# Mutating a minibinder against a cyanobacterial DUF6883 protein

The target is a DUF6883 domain-containing protein from Cyanobacteriota, possibly just one domain of it.

Target sequence: MKLPNGHLADLGNKIEEYSLNLNHQAGKNKAILFASKLGITLENAELLKQALKEAAINEDVIIQKTNEYGTHYNMKFWLQTEVGESLILAAWIIRSGETFPRLTNCYPVKK

Starting binder: DDEFEKFLEEVYQAFDEALDEGKSYEEAKQIKDEFVDEAEEKDFSPDELIEIDEVMESFLSIFEFMEEEQ

The two are predicted to dock like this:
């Protein structure tokens, strides 16, 4: 299935604060993986943001869980850059009472 | 405020360390349950509780995926 209202996906501040921030103690290992596998850092964060927005429209998701806070979705997609490629695991939520998906996490898994 | 941000950072750090150590999905669920118990003793707002749940559930998705690949 596709992510409901994927064209309205909201990435929030997760990319800059946790995924790519090498100076933040929490999430430092994830930032290292994005840099080493894909060459994505805070300086070119738009590459990851654009890839996530396109994936939110085009890629398939599965429902991971529905709880009192909303419906949680899992997405897998391949991302290729000039440095390399990686499978990206992206997690989304549509909160109860809202209609658009919010990014909750993304992680480059091992090749 | 400050307490929520510190709590959320502890959540991120605990799950990041658990991923790095190769912990199982079941171990990750136990980590979540401990944070749920701790959050119940705090005065977090409804929006703050939603964010804590979102973050923890997003990590459980990663643990489930990583365990399936093993």
């Amino acid at each position: 299935m596709k992510l409901p209202n994927g064209h309205l996906a909201d990435l929030g501040n997760k990319i800059e604060e946790y995924s790519l921030n090498l100076n933040h103690q929490a999430g430092k290992n994830k930032a290292i993986l994005f840099a080493s596998k894909l060459g994505i850092t805070l300086e070119n964060a738009e590459l990851l943001k654009q890839a996530l927005k396109e994936a939110a429209i085009n890629e398939d998701v599965i429902i991971q869980k529905t709880n009192e806070y909303g419906t949680h979705y899992n997405m897998k997609f391949w991302l290729q850059t000039e440095v390399g490629e990686s499978l990206i695991l992206a997690a989304w939520i549509i909160r109860s009472g809202e209609t658009f998906p919010r990014l909750t996490n993304c992680y480059p898994v091992k090749k | 405020d400050d307490e929520f941000e510190k709590f959320l950072e502890e959540v991120y750090q605990a799950f990041d360390e658990a991923l790095d150590e190769g912990k199982s999905y079941e171990e990750a669920k136990q980590i979540k349950d401990e944070f749920v118990d701790e959050a119940e003793e705090k005065d977090f707002s409804p929006d703050e509780l939603i964010e804590i749940d979102e973050v923890m559930e997003s990590f459980l998705s990663i643990f489930e995926f990583m365990e399936e690949e093993q």

All structures and binding effects described here are computed predictions, and none is measured.

## 1. D16L

D16L, in the binder's first helix, leaves the prediction about level with the starting design. The aspartate hydrogen-bonds to the backbone of target G27, whereas leucine rests against target K30. A nonpolar contact seems to make up for the lost polar one, and the start remains the current lead.

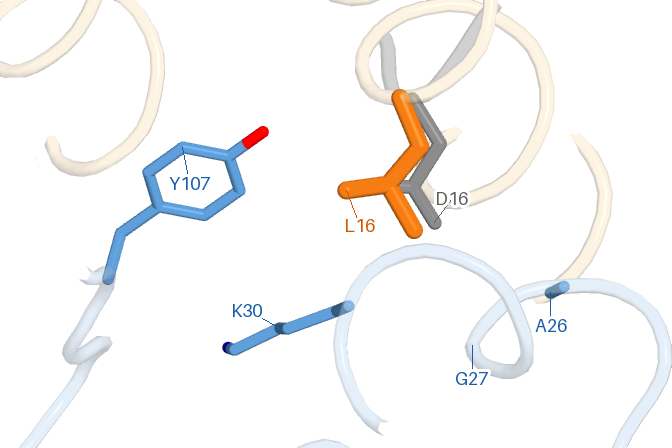
D16L near target A26, G27, K30 and Y107, with the old side chain in gray, the new one in orange and target residues in blue. Each close-up shows one of several predicted models, with close polar atoms joined by dashes; the discussion ignores those that don't recur across predictions.

## 2. E57L

The modelled interface is essentially unchanged by E57L, in helix 3, so the glutamate stays. Leucine gives up the salt bridge to target K65, but still lies against target K65 and H72 and has a backbone hydrogen bond with target Q64. This suggests that covering the patch can compensate for losing the charge pair.

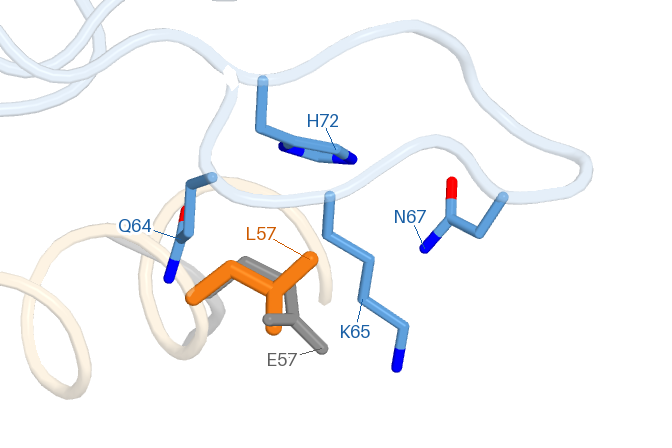
E57L with target Q64, K65, N67 and H72.

## 3. L19R

This candidate, L19R in helix 1, comes out behind in the prediction and is dropped. Both side chains lean on target Y107, so the contacts alone do not explain the loss. Possibly a compact hydrocarbon suits this aromatic ring better than a long, charged group that is costly to shield from water.

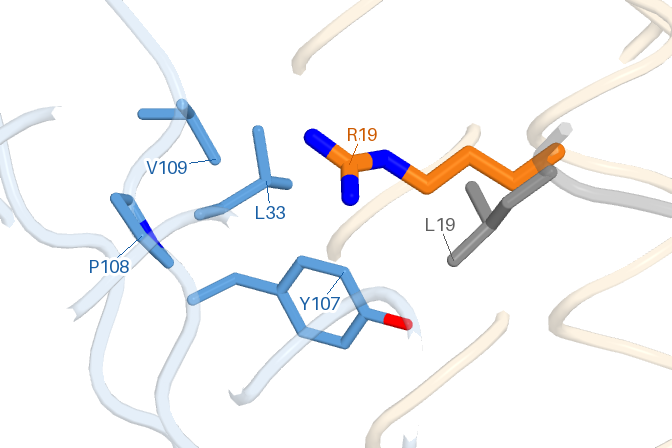
L19R with target L33, Y107, P108 and V109.

## 4. I62T

With I62T in helix 3, the modelled interface deteriorates. Isoleucine sits against target Y107, while threonine cannot be placed with confidence, so any explanation is tentative. A smaller, more polar side chain probably covers the tyrosine less well. The current lead keeps I62.

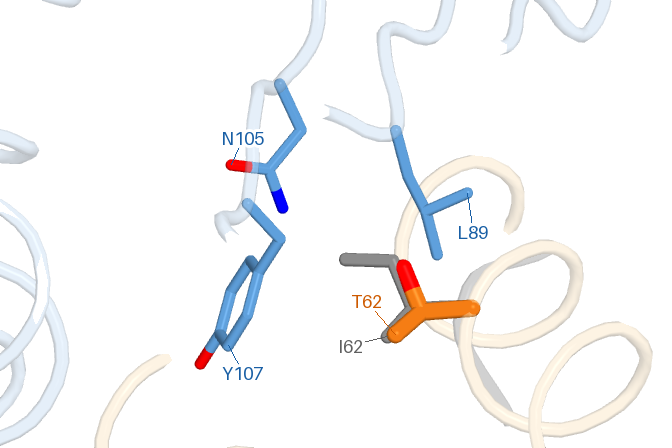
I62T with target L89, N105 and Y107.

## 5. Q13M

Q13M makes no appreciable difference to the prediction. In helix 1, the glutamine only grazes target loop residues Q25 and A26, and methionine settles more fully against both. The closer fit brings no evident benefit, and the mutation is set aside.

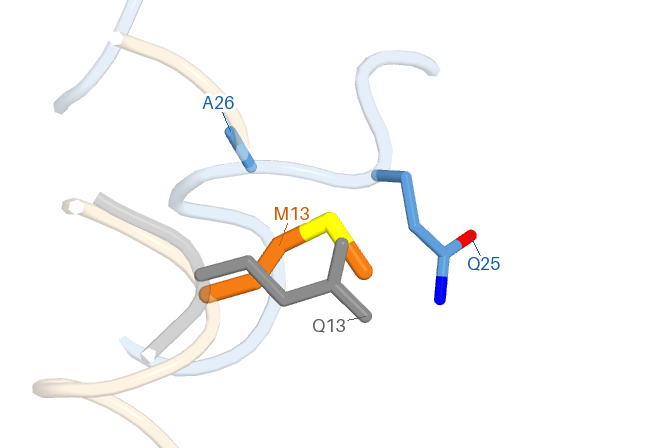
Q13M beside target Q25 and A26.

## 6. E54R

Reversing a charge in helix 3 with E54R puts the candidate behind in the prediction. The glutamate forms a salt bridge with target R95 and touches target I93 and T104. Arginine retains the I93 and T104 contacts, reaches target R102 and hydrogen-bonds to the backbone of target L103, but brings a positive charge close to target K14 and R95.

Repulsion is the likely problem, even though binder E51 takes over the pairing with R95 and binder Q13 and D16 gain loop contacts. E54 is retained.

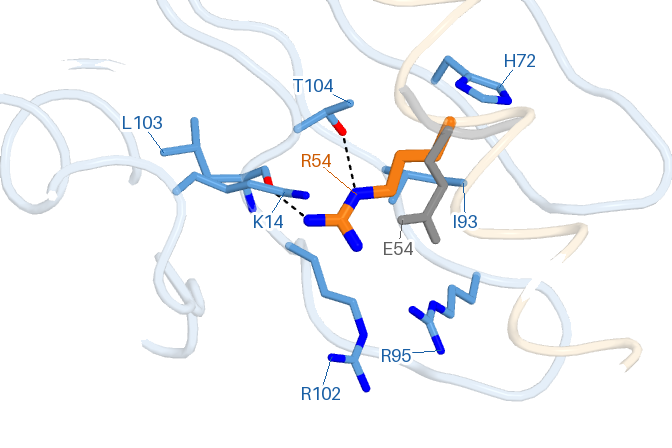
E54R among target K14, H72, I93, R95, R102, L103 and T104.

## 7. I50L

The prediction holds roughly steady for I50L, in helix 3. Leucine meets target Y69 and R95 just as isoleucine does, as one might expect of an isomer. Hydrogen bonds appear from binder D53 to target H72 and, through backbone, between binder E57 and target Q64, but the starting design is still the current lead.

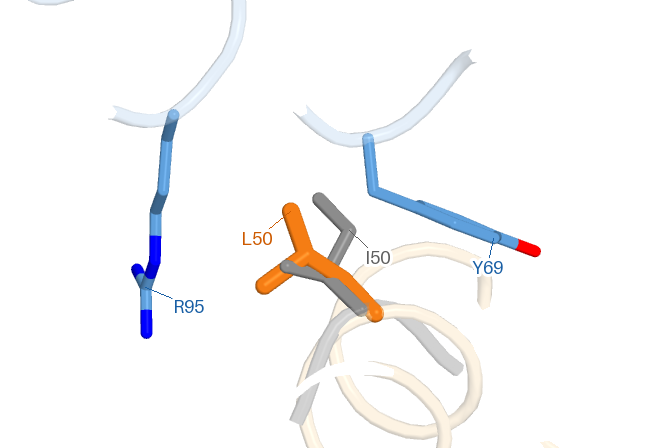
I50L next to target Y69 and R95.

## 8. D20Y

D20Y, in helix 1, comes out far ahead in the prediction and becomes the current lead. The aspartate's hydrogen bond to target N29 gives way to a tyrosine lying against that same residue. An aromatic ring offers a broad surface for an amide to rest on, and is cheaper to shield from water than a carboxylate.

The rest of the helix adjusts too. Binder E9 leaves target H24 for Y18, binder Q13 settles onto target A26, and binder D16 trades its hydrogen bond with target G27 for a packing contact. The gain may therefore reflect how the whole helix sits as well as the ring itself.

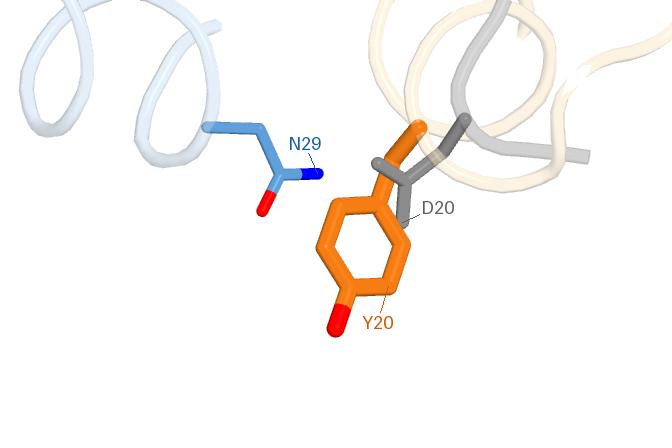
D20Y beside target N29.

## 9. F65M

The modelled interface improves when F65M is added in helix 3, and this candidate takes over as the current lead. Phenylalanine touches target K76, L87, L89 and V109. Methionine keeps K76 and L89 but exchanges the others for target N74.

Nearby, binder S58 gains a hydrogen bond to the backbone of target T104, binder F59 meets target N105, and binder I62 reaches target L89. Binder I50 loses touch with target R95, and binder E69 loses a salt bridge to target K110. Plausibly, the slimmer, flexible side chain lets the helix seat better on the target's strands.

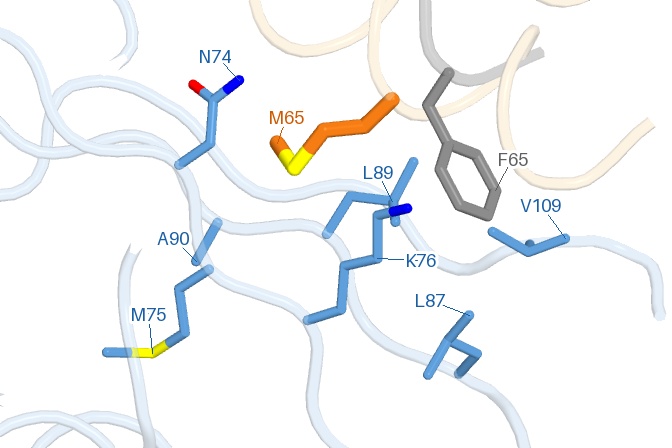
F65M with target N74, M75, K76, L87, L89, A90 and V109.

## 10. E68M

E68M, near the end of helix 3, falls behind the current lead in the prediction and is not kept. The glutamate pairs with target K76, while methionine finds no lasting partner. Binder F59, E64 and M66 also lose their contacts with target N105, N74 and L89, respectively. The salt bridge may help hold this end of the helix in place.

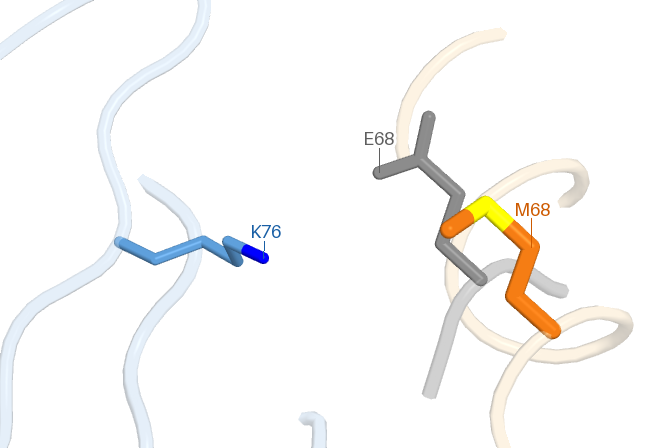
E68M near target K76.

## 11. S61A

For S61A, the predicted result is about even. This helix 3 serine hydrogen-bonds to target N74, and alanine merely brushes target Q64, N74 and A91. The hydroxyl looks dispensable, at least when its replacement is also small, though the current lead keeps the serine.

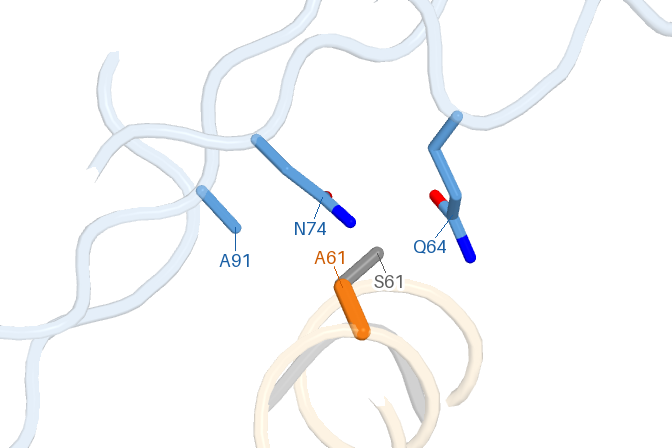
S61A with target Q64, N74 and A91.

## 12. Q13K

Q13K neither helps nor hurts the modelled interface noticeably and is left out. In the current lead, this helix 1 glutamine contacts target Q25 and A26, with a backbone-to-backbone hydrogen bond to A26. Lysine keeps only the packing against A26. Taken with the earlier methionine, this suggests a tolerant position.

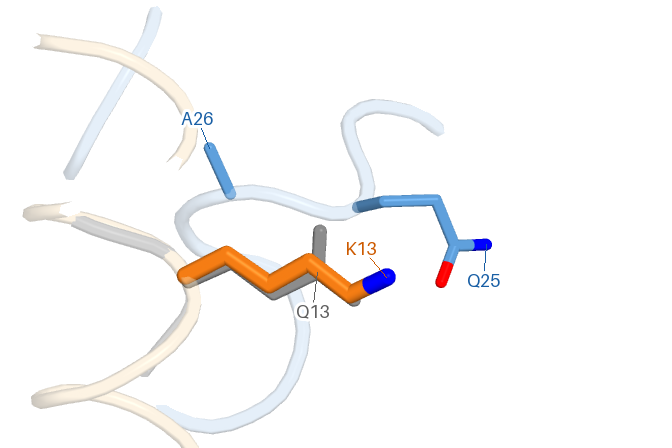
Q13K beside target Q25 and A26.

## 13. E9G

Removing a helix 1 side chain with E9G yields much the same prediction. Glutamate rests on target Y18, whereas glycine hardly reaches target Y18 or A26. Binder Y20 meanwhile gains packing and a backbone hydrogen bond with target K110, which could offset the loss. Glycine also tends to destabilize helices, and E9 stays.

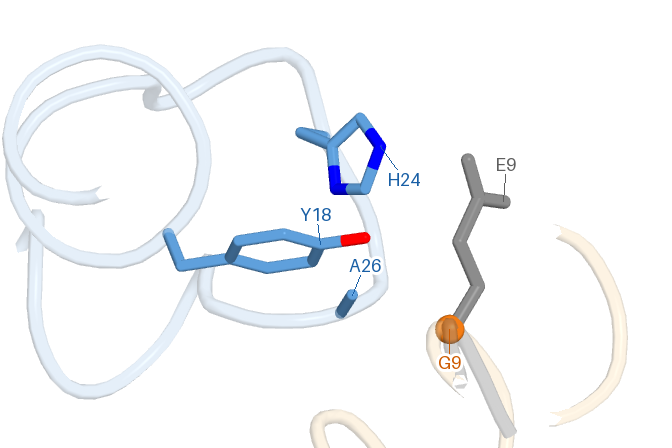
E9G with target Y18, H24 and A26.

## 14. I50Q

In the prediction, I50Q comes out ahead, making this candidate the current lead. Both isoleucine and glutamine contact target Y69 from helix 3, and the only other change is that binder F59 loses touch with target N105. The contacts do not account for the gain. Since leucine was neutral on the starting design, one guess is that a polar amide suits this spot better than a branched hydrocarbon.

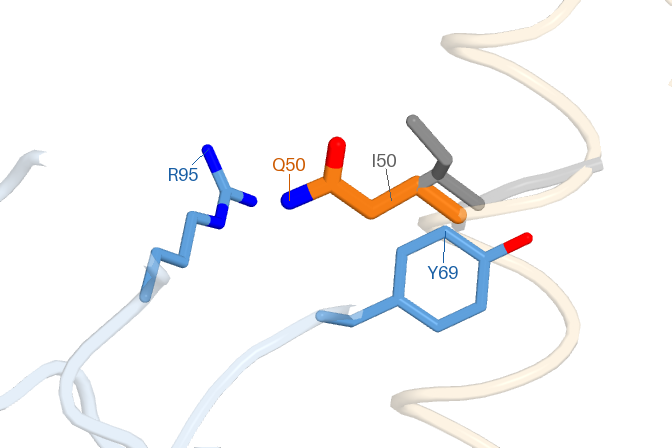
I50Q next to target Y69 and R95.

## 15. L60I

The modelled interface is little affected by L60I, in helix 3. Either isomer only skims target Q64, suggesting a peripheral position. Binder E57 picks up a hydrogen bond to Q64 without shifting the outcome, and the leucine is kept.

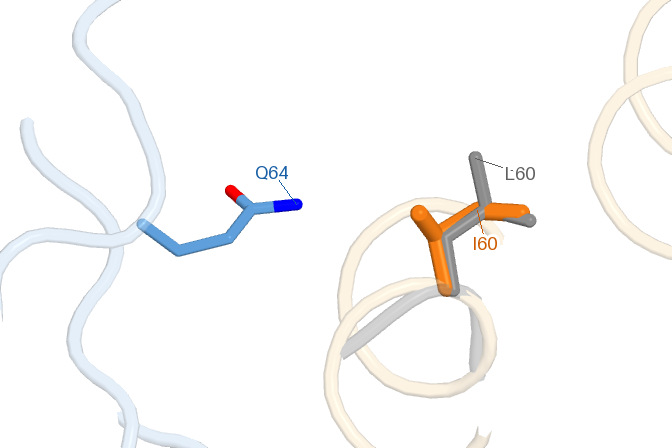
L60I near target Q64.

## 16. E41N

E41N, in helix 2, ends up roughly tied with the current lead in the prediction. Neither glutamate nor asparagine makes a persistent contact with the target, which fits the lack of effect. The mutation is not carried forward.

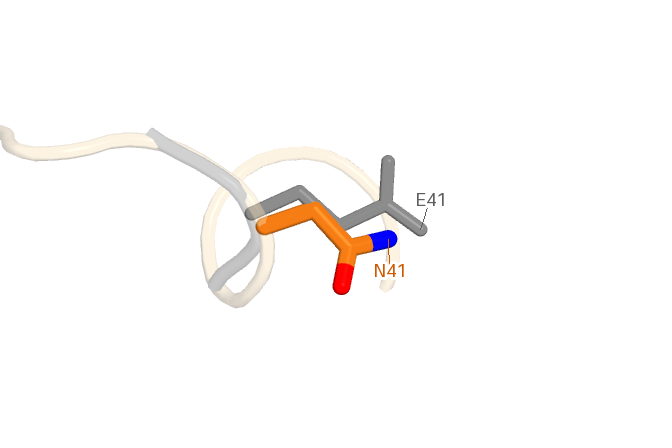
E41N, with no target residue close enough to be drawn.

## The resulting design and what the predictions favor

The best design overall combines D20Y, F65M and I50Q. It comes out far ahead of the start in the prediction, and its interface is modelled with confidence.

Final binder: DDEFEKFLEEVYQAFDEALYEGKSYEEAKQIKDEFVDEAEEKDFSPDELQEIDEVMESFLSIFEMMEEEQ

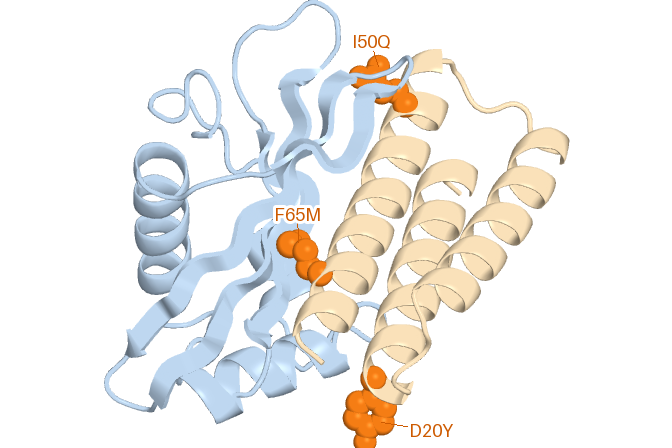
The final complex, with the target in pale blue, the binder in pale orange and the side chains that differ from the start as orange spheres.

Binder helices 1 and 3 carry the interface. The predictions favor an aromatic ring at binder position 20 against target N29, a flexible methionine at 65 near target N74, K76 and L89, and glutamine at 50 beside target Y69. They also favor hydrophobic side chains at binder 19 and 62 around target Y107, and glutamates at binder 54 and 68 facing target R95 and K76.

Binder D53 hydrogen-bonds to target N67, and binder S58 to target T104 and N105, though neither is tested by mutation. Binder positions 9, 13, 16, 41, 57, 60 and 61 tolerate the substitutions tried, with no predicted gain. What the predictions argue against is placing positive charge near target K14 and R95, putting charged or small polar side chains next to target Y107, and giving up binder E68's salt bridge to target K76.